Substitutions in an antibody Fv modelled against a molybdopterin synthase sulfur carrier subunit

The antibody Fv covered a loop-rich surface on the molybdopterin synthase sulfur carrier subunit from the Terrabacteria group, along with the end of a strand and one face of a helix. All structures were computed, and every outcome rests on a predicted interface score rather than a measured affinity.

Target sequence: MKILYFAELKELLNRSTETIHLDTTLTVQEFESYLLKHHSELKSKKFQIAVNEEFVRQDDIVQPGDTIALIPPVSGG

Starting design: VH: QVQLQQSGAELARPGASVKLSCKASGYTFNYHAIQWLKQRPGQGLEWIGAIDIYFDVLKFTQKFKDKATLTADKSSTTAYMQLSSLASEDSAVYYCARFTLGKSYDQYWGQGTTLTVSS VL: QAVVTQESALTTSPGETVTLTCRSSTGAVTTSNYANWVQEKPDHLFTGLIGGTSNRIPGVPARFSGSLIGDKAALIITGAQTEDEAIYFCALLIGDLWVFGGGTKLTVL

In silico complex, binder last:
Amino acid sequence: MKILYFAELKELLNRSTETIHLDTTLTVQEFESYLLKHHSELKSKKFQIAVNEEFVRQDDIVQPGDTIALIPPVSGG
Amino acid sequence: QVQLQQSGAELARPGASVKLSCKASGYTFNYHAIQWLKQRPGQGLEWIGAIDIYFDVLKFTQKFKDKATLTADKSSTTAYMQLSSLASEDSAVYYCARFTLGKSYDQYWGQGTTLTVSS
Amino acid sequence: QAVVTQESALTTSPGETVTLTCRSSTGAVTTSNYANWVQEKPDHLFTGLIGGTSNRIPGVPARFSGSLIGDKAALIITGAQTEDEAIYFCALLIGDLWVFGGGTKLTVL
Repeated sequence: MKILYFAELKELLNRSTETIHLDTTLTVQEFESYLLKHHSELKSKKFQIAVNEEFVRQDDIVQPGDTIALIPPVSGG
Repeated sequence: QVQLQQSGAELARPGASVKLSCKASGYTFNYHAIQWLKQRPGQGLEWIGAIDIYFDVLKFTQKFKDKATLTADKSSTTAYMQLSSLASEDSAVYYCARFTLGKSYDQYWGQGTTLTVSS
Repeated sequence: QAVVTQESALTTSPGETVTLTCRSSTGAVTTSNYANWVQEKPDHLFTGLIGGTSNRIPGVPARFSGSLIGDKAALIITGAQTEDEAIYFCALLIGDLWVFGGGTKLTVL
């Protein structure tokens, strides 16, 4: 699977993308837990997760070949 | 060559526990999940569960959630399955396997471990 | 909870084309179910054939192919051989869990 980082997340992690090999599926919750463990800088940030350009819930499934986007909330000013 | 080498046959009493091992070689152990399966005599395969070592995730078929415990030792590249509260229906051949889903669709199977639970 | 259903037995002859099917109780089988096919020969010799619906595993003879046909996954053996007599299991990834079918015993007369 491929991860896309947008806006301040791209600068925070000094990367715009990341590729991760996935042998099985994960729930969004399991993926997010891995992500926060692997990139602890993200623990202080707010973002939504989109899978293949659709926003998802915690119990939705991430599969091999999916593209995952981390999208900070729209600035309310 | 990818190889999954399983531990030898086990004989156990009802109510006991047993720990089966699956030694992996020929690939980067930490990057792949290990699947566990059960085959009773004259019957098909049941998927027990998997340990995803890279993501630190456990999955189980509901039937086995309280029966099986899956662990792995990265330093010895060995996966383990412990079966508890053994009963006669736990007598079976148990397999470890690797099903690759990402870029490659390889399958690798261990040779199986026979467990006999006798009263 | 999910059940994967296969033909219990099929009979074919050398040189014939035979199709084994794999059905899900949860709905139509799609590429998101990552259908896998595995062959079992005596004694408990398992050989992977097809992964991810249609991808032939390296070293598997070209007569084995996988596809989706209607609402089912299918294993097609084009020009069956006597050594293809075996039990064939399909497995589907349903949600985040693998579910195996009961297996199809293929007899080649």

Numbering is sequential along each chain, and residues without a heavy-chain or light-chain label belong to the target. The site comprised Ile20 on the strand, the loop from His21 to Thr27, helix residues Glu30, Tyr34 and Lys37, and Ile61, Gln63 and Pro64 in a second loop. Each mutant was made from the running best and compared with it.

Changing heavy-chain tyrosine 54 to methionine, in CDR-H2, left the score about level. The tyrosine had rested against Ile20 and Tyr34 and hydrogen-bonded to the latter, whereas methionine kept only the packing on Tyr34. The lost contacts apparently counted for little here, and the starting design was retained.

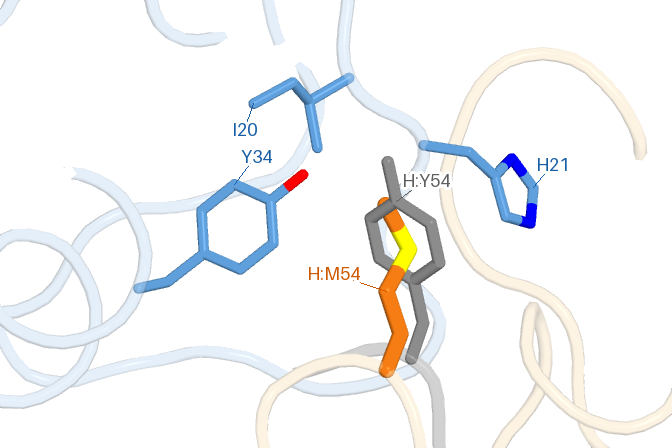
Heavy-chain tyrosine 54 to methionine beside target Ile20, His21 and Tyr34, with the old side chain gray, the new one orange and target residues blue. In every panel, a dashed line is a polar contact in that particular model; a bond that most other predictions lack is treated as absent in the text.

Light-chain aspartate 96 to arginine, in CDR-L3, also scored about the same and was not kept. Arginine replaced a like-charge approach to Glu30 with a salt bridge and lay against Thr27 and Ile61. However, heavy-chain Lys59 gave up its own bridge to Glu30 and bonded to Thr24, so one ion pair may simply have displaced another.

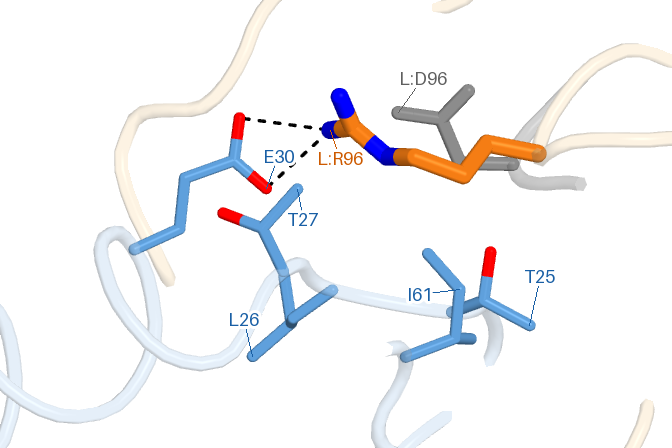
Light-chain aspartate 96 to arginine, with target Thr25, Leu26, Thr27, Glu30 and Ile61.

The mutant with heavy-chain lysine 103 to glutamate, in CDR-H3, scored above the starting design and became the running best. Both side chains only grazed His21. Elsewhere, light-chain Asp96 picked up Ile61 and heavy-chain Phe55 lost Met1, small shifts that did not explain the gain.

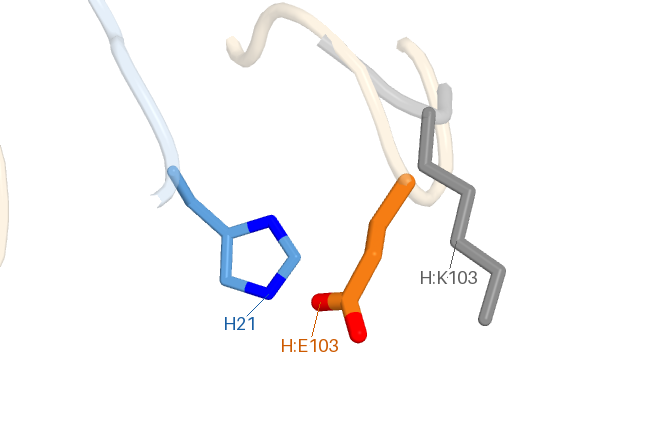
Heavy-chain lysine 103 to glutamate, with target His21.

Heavy-chain leucine 101 to lysine, also in CDR-H3, made binding far less likely by the model. Leucine had nestled against Asp23, Thr24 and Pro64, and the mutant could not be placed reliably. A flexible, charged side chain probably filled this niche poorly, despite the nearby aspartate.

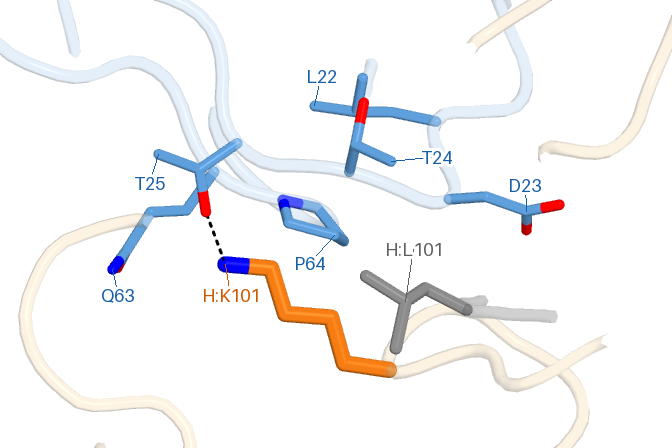
Heavy-chain leucine 101 to lysine, with target Leu22 to Thr25, Gln63 and Pro64.

Together, heavy-chain tyrosine 54 to isoleucine and heavy-chain phenylalanine 99 to leucine scored far below the running best. The tyrosine had packed and hydrogen-bonded with Tyr34, while the CDR-H3 phenylalanine had only brushed Asp23. No dependable complex emerged, and the loss could not be assigned to either substitution.

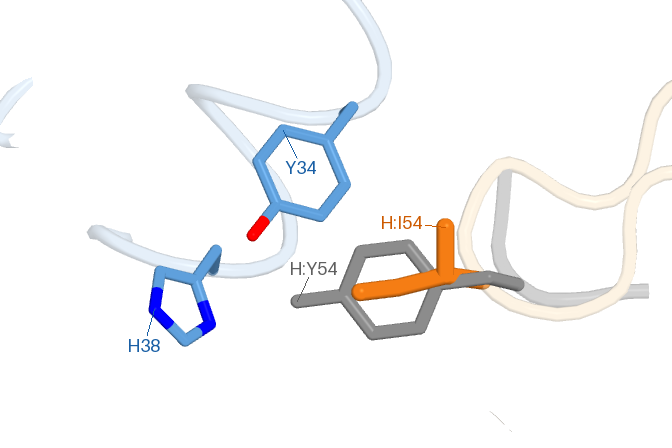
Heavy-chain tyrosine 54 to isoleucine, with target Tyr34 and His38.

With heavy-chain leucine 101 to tryptophan, the score fell below the running best. The model found no convincing arrangement to replace the leucine's fit against Asp23, Thr24 and Pro64. Tryptophan is largely nonpolar, so its shape may have been the obstacle.

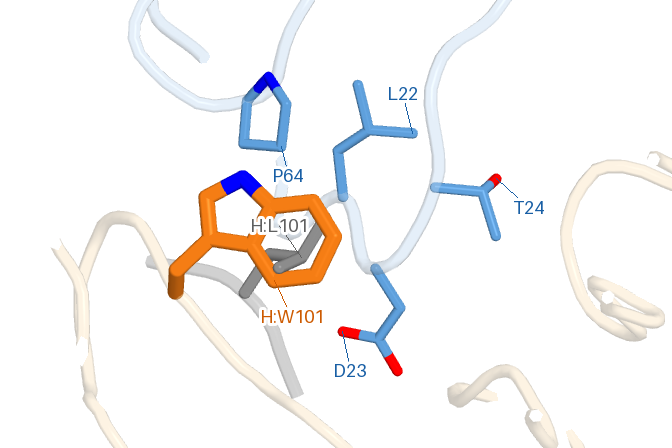
Heavy-chain leucine 101 to tryptophan, with target Leu22, Asp23, Thr24 and Pro64.

Heavy-chain tyrosine 54 to arginine, combined with light-chain tyrosine 34 to leucine, scored above the running best, and both were carried forward. Arginine, with its long stem and polar tip, preserved the packing and hydrogen bond with target Tyr34 and also reached Ile20. The leucine, in CDR-L1, stayed on Pro64 but lost the contact with Gln63 and a hydrogen bond to the Pro64 backbone. Heavy-chain Asp52 gained packing on Thr24, heavy-chain Lys59 bonded to the Thr25 backbone, and heavy-chain Arg98 paired with Asp23. Neither substitution could be credited alone.

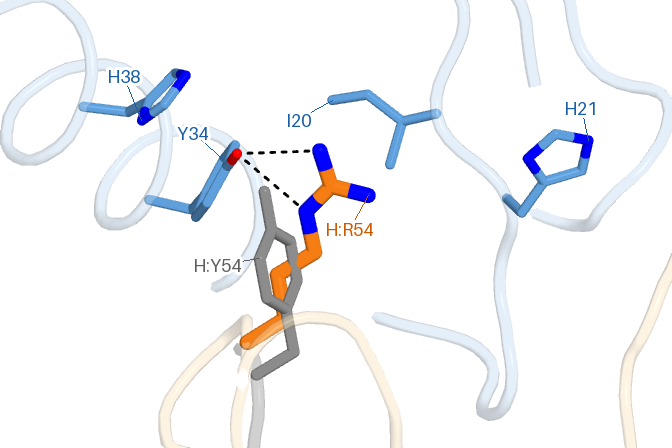
Heavy-chain tyrosine 54 to arginine, with target Ile20, His21, Tyr34 and His38.

Heavy-chain arginine 54 to glutamate scored far below this design. Glutamate still touched Tyr34 but lost the hydrogen bond and the contact with Ile20. Heavy-chain Arg98 parted from Asp23, and heavy-chain Leu101 lost its packing and backbone hydrogen bond with Leu22. Since methionine had been tolerated without bonding to Tyr34, the negative charge or the wider disturbance was the likelier cause.

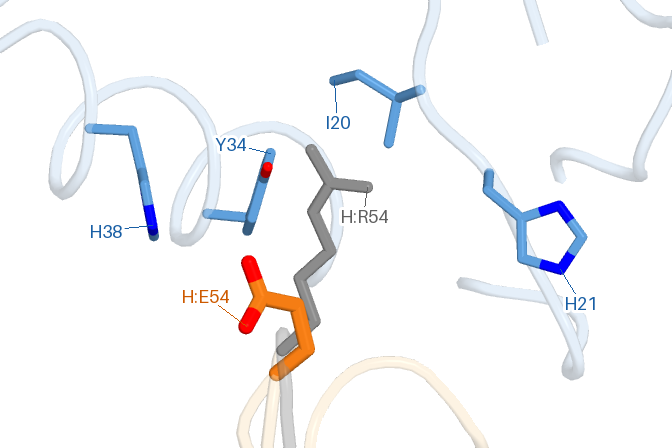
Heavy-chain arginine 54 to glutamate, with target Ile20, His21, Tyr34 and His38.

The model judged the mutant with heavy-chain phenylalanine 55 to isoleucine far less likely to bind. This CDR-H2 ring had spanned a hydrophobic patch formed by Ile20, Leu22, Leu26 and Tyr34, and isoleucine fell short of Ile20. Heavy-chain Arg54 also lost its packing on Tyr34, and heavy-chain Leu101 its backbone bond to Leu22. A smaller, branched side chain seemed to seat the loop less well.

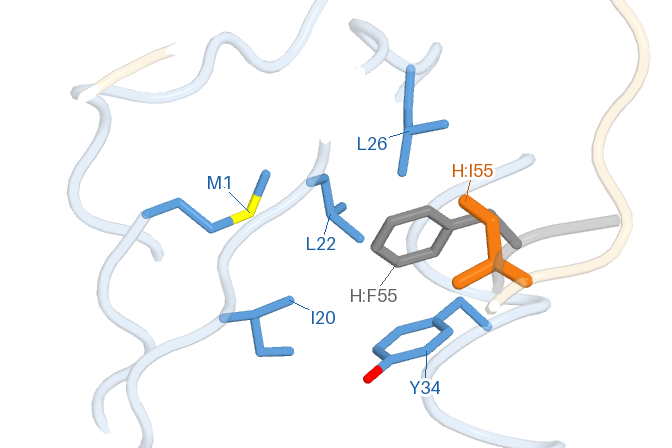
Heavy-chain phenylalanine 55 to isoleucine, with target Met1, Ile20, Leu22, Leu26 and Tyr34.

Light-chain aspartate 96 to arginine, made in the current background, scored above the running best and replaced it. Aspartate had made only glancing contact with Thr25 and Ile61. Arginine hydrogen-bonded to both the backbone and side chain of Thr25, packed against Leu26 and Ile61, and formed a salt bridge with Glu30. Heavy-chain Lys59 gained a bond to Thr25, although heavy-chain Arg98 lost Asp23. The contrast with the earlier result may reflect arginine's new bonds to Thr25, and its reaching Glu30 without displacing another bridge there.

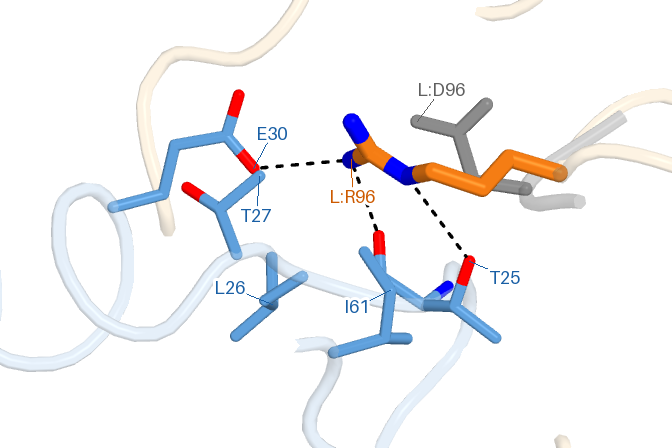
Light-chain aspartate 96 to arginine, with target Thr25, Leu26, Thr27, Glu30 and Ile61.

Pairing heavy-chain phenylalanine 55 to tryptophan with heavy-chain glutamate 103 to serine sent the score far below the running best. The phenylalanine had covered Leu22, Leu26 and Tyr34, while the glutamate had skimmed Thr19 and His21. The mutant's placement was uncertain. Crowding by the larger ring was plausible, but could not be separated from the loss of glutamate.

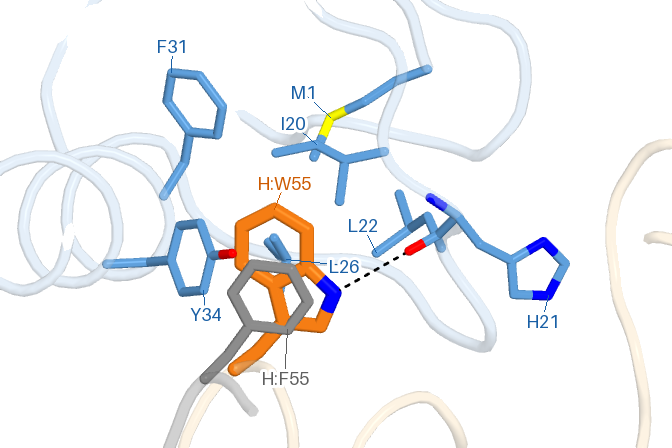
Heavy-chain phenylalanine 55 to tryptophan, with target Met1, Ile20 to Leu22, Leu26, Phe31 and Tyr34.

Heavy-chain leucine 101 to phenylalanine was far less likely to bind, by the model. The ring kept Asp23 and Pro64 but lost the packing on Leu22 and Thr24 and the backbone hydrogen bond with Leu22. Heavy-chain Lys59 and light-chain Arg96 each lost a bond to Thr25, and new contacts elsewhere did not compensate. Together with the lysine and tryptophan mutants, this suggested a niche closely matched to leucine.

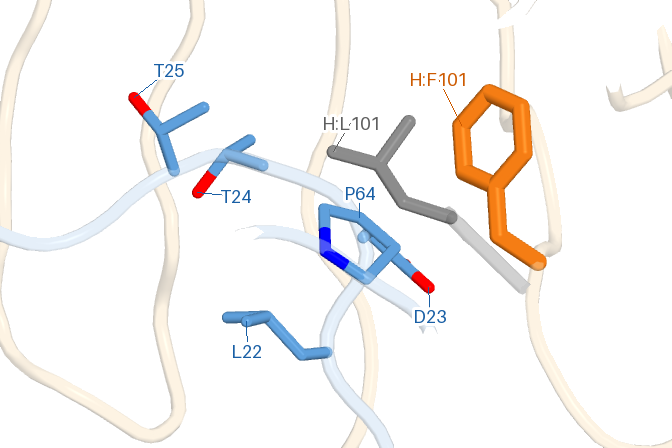
Heavy-chain leucine 101 to phenylalanine, with target Leu22 to Thr25 and Pro64.

Lengthening heavy-chain aspartate 52 to glutamate, in CDR-H2, gave a score below the running best. Glutamate retained the packing and hydrogen bond with Thr24 and added bonds to the backbone of Asp23 and Thr24. Yet heavy-chain Leu101 came away from Leu22, and heavy-chain Lys59 lost a bond to Thr25. The extra methylene may have pushed the target loop out of register.

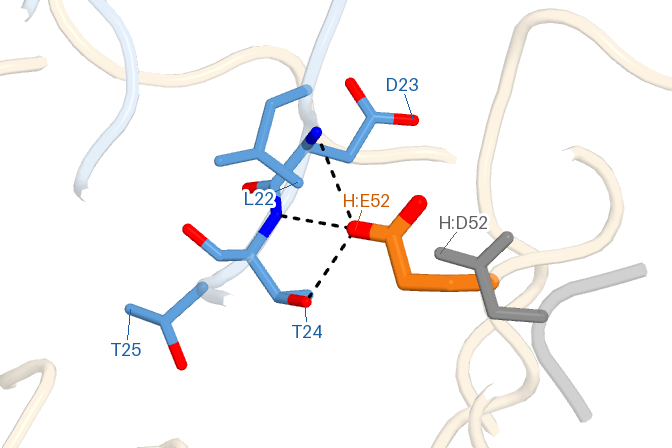
Heavy-chain aspartate 52 to glutamate, with target Leu22 to Thr25.

Light-chain leucine 93 to phenylalanine, in CDR-L3, scored far below the running best. The ring pressed on Thr25, which leucine had scarcely reached, and heavy-chain Asp56 gained a salt bridge with Lys37. Heavy-chain Lys59 again lost a bond to Thr25, and heavy-chain Leu101 its hold on Leu22, suggesting that the added bulk wedged the surfaces apart.

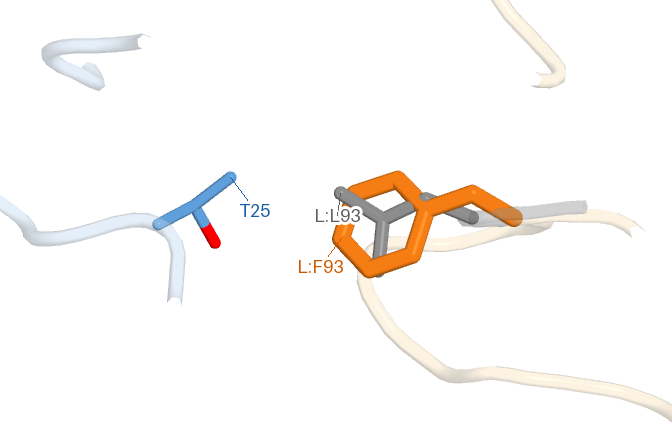
Light-chain leucine 93 to phenylalanine, with target Thr25.

For heavy-chain lysine 59 to leucine, in CDR-H2, the model found binding more likely, and the substitution was kept. Hydrogen bonds to Thr25 gave way to packing on Thr24. Heavy-chain Arg54 moved its hydrogen bond from Tyr34 to the His21 backbone, heavy-chain Asp56 paired with Lys37, and heavy-chain Asp52 lost its packing on Thr24. With light-chain Arg96 already bonded to Thr25, the lysine may have been redundant, and its removal may have eased repulsion between the two positive charges.

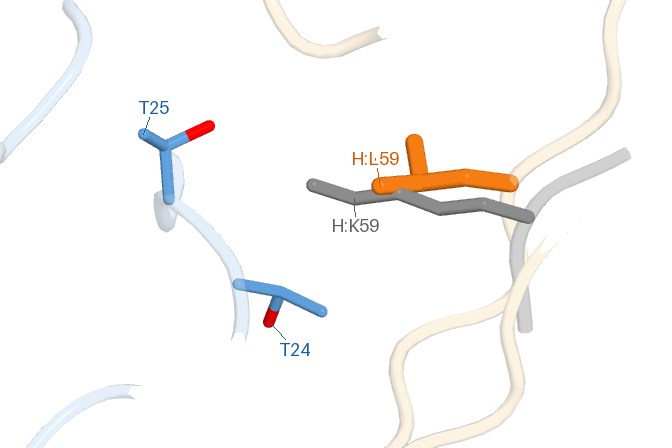
Heavy-chain lysine 59 to leucine, with target Thr24 and Thr25.

Light-chain arginine 96 to phenylalanine scored far below the running best. The ring lay across Thr25, Leu26, Thr27 and Ile61 but could supply neither the hydrogen bonds to Thr25 nor the salt bridge with Glu30. Heavy-chain Tyr31 and heavy-chain His32 gained contacts with His21, yet added packing apparently could not replace arginine's polar interactions.

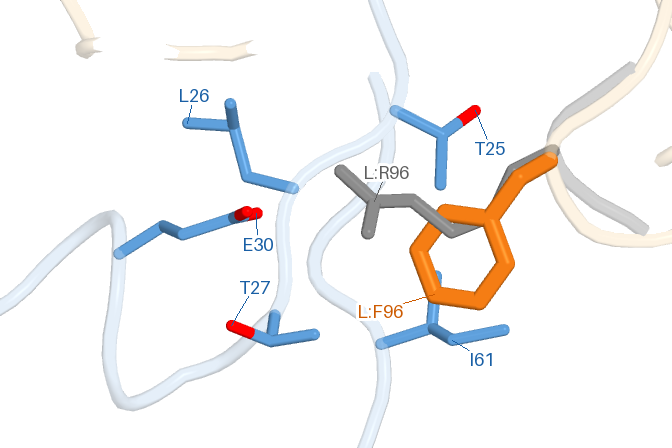
Light-chain arginine 96 to phenylalanine, with target Thr25, Leu26, Thr27, Glu30 and Ile61.

The best design overall carried heavy-chain Arg54, Leu59 and Glu103 with light-chain Leu34 and Arg96. It scored far above the starting design, and its interface was predicted with confidence.

Final design: VH: QVQLQQSGAELARPGASVKLSCKASGYTFNYHAIQWLKQRPGQGLEWIGAIDIRFDVLLFTQKFKDKATLTADKSSTTAYMQLSSLASEDSAVYYCARFTLGESYDQYWGQGTTLTVSS VL: QAVVTQESALTTSPGETVTLTCRSSTGAVTTSNLANWVQEKPDHLFTGLIGGTSNRIPGVPARFSGSLIGDKAALIITGAQTEDEAIYFCALLIGRLWVFGGGTKLTVL

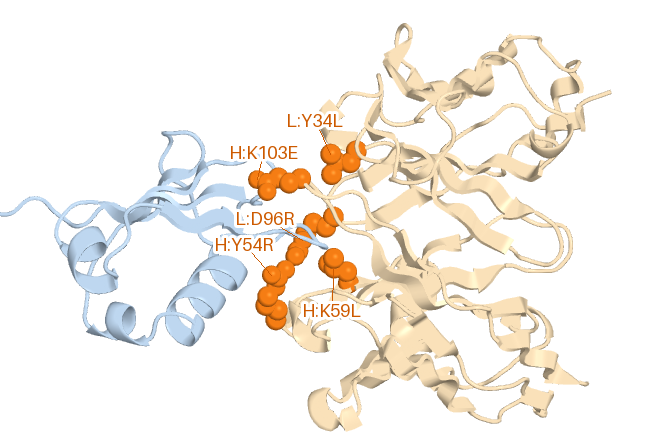
The whole final complex, with the target pale blue, the binder pale orange and side chains that differ from the start as orange spheres.

The predictions favored a close fit around the target loop from His21 to Leu26. Its main supports were leucine at heavy-chain 101, against Leu22, Asp23, Thr24 and Pro64, and phenylalanine at heavy-chain 55, on the patch formed by Leu22, Leu26 and Tyr34. Light-chain 96 was best served by arginine, provided it could engage Thr25 as well as Glu30. Near Thr24, the model preferred a short acid at heavy-chain 52 and leucine over lysine at heavy-chain 59. Glutamate was favored over lysine at heavy-chain 103 and hydrogen-bonded to His21 in the final model. Heavy-chain 54 accepted tyrosine, methionine or arginine beside Tyr34, while heavy-chain His32, Ala33 and Gln35, never varied, held Asp23 through hydrogen bonds.

The predictions disfavored an acid at heavy-chain 54, isoleucine at heavy-chain 55, lysine or aromatic rings at heavy-chain 101, and phenylalanine at light-chain 93 or 96. New local contacts were a poor trade whenever they came with loss of the backbone hydrogen bond between heavy-chain 101 and Leu22.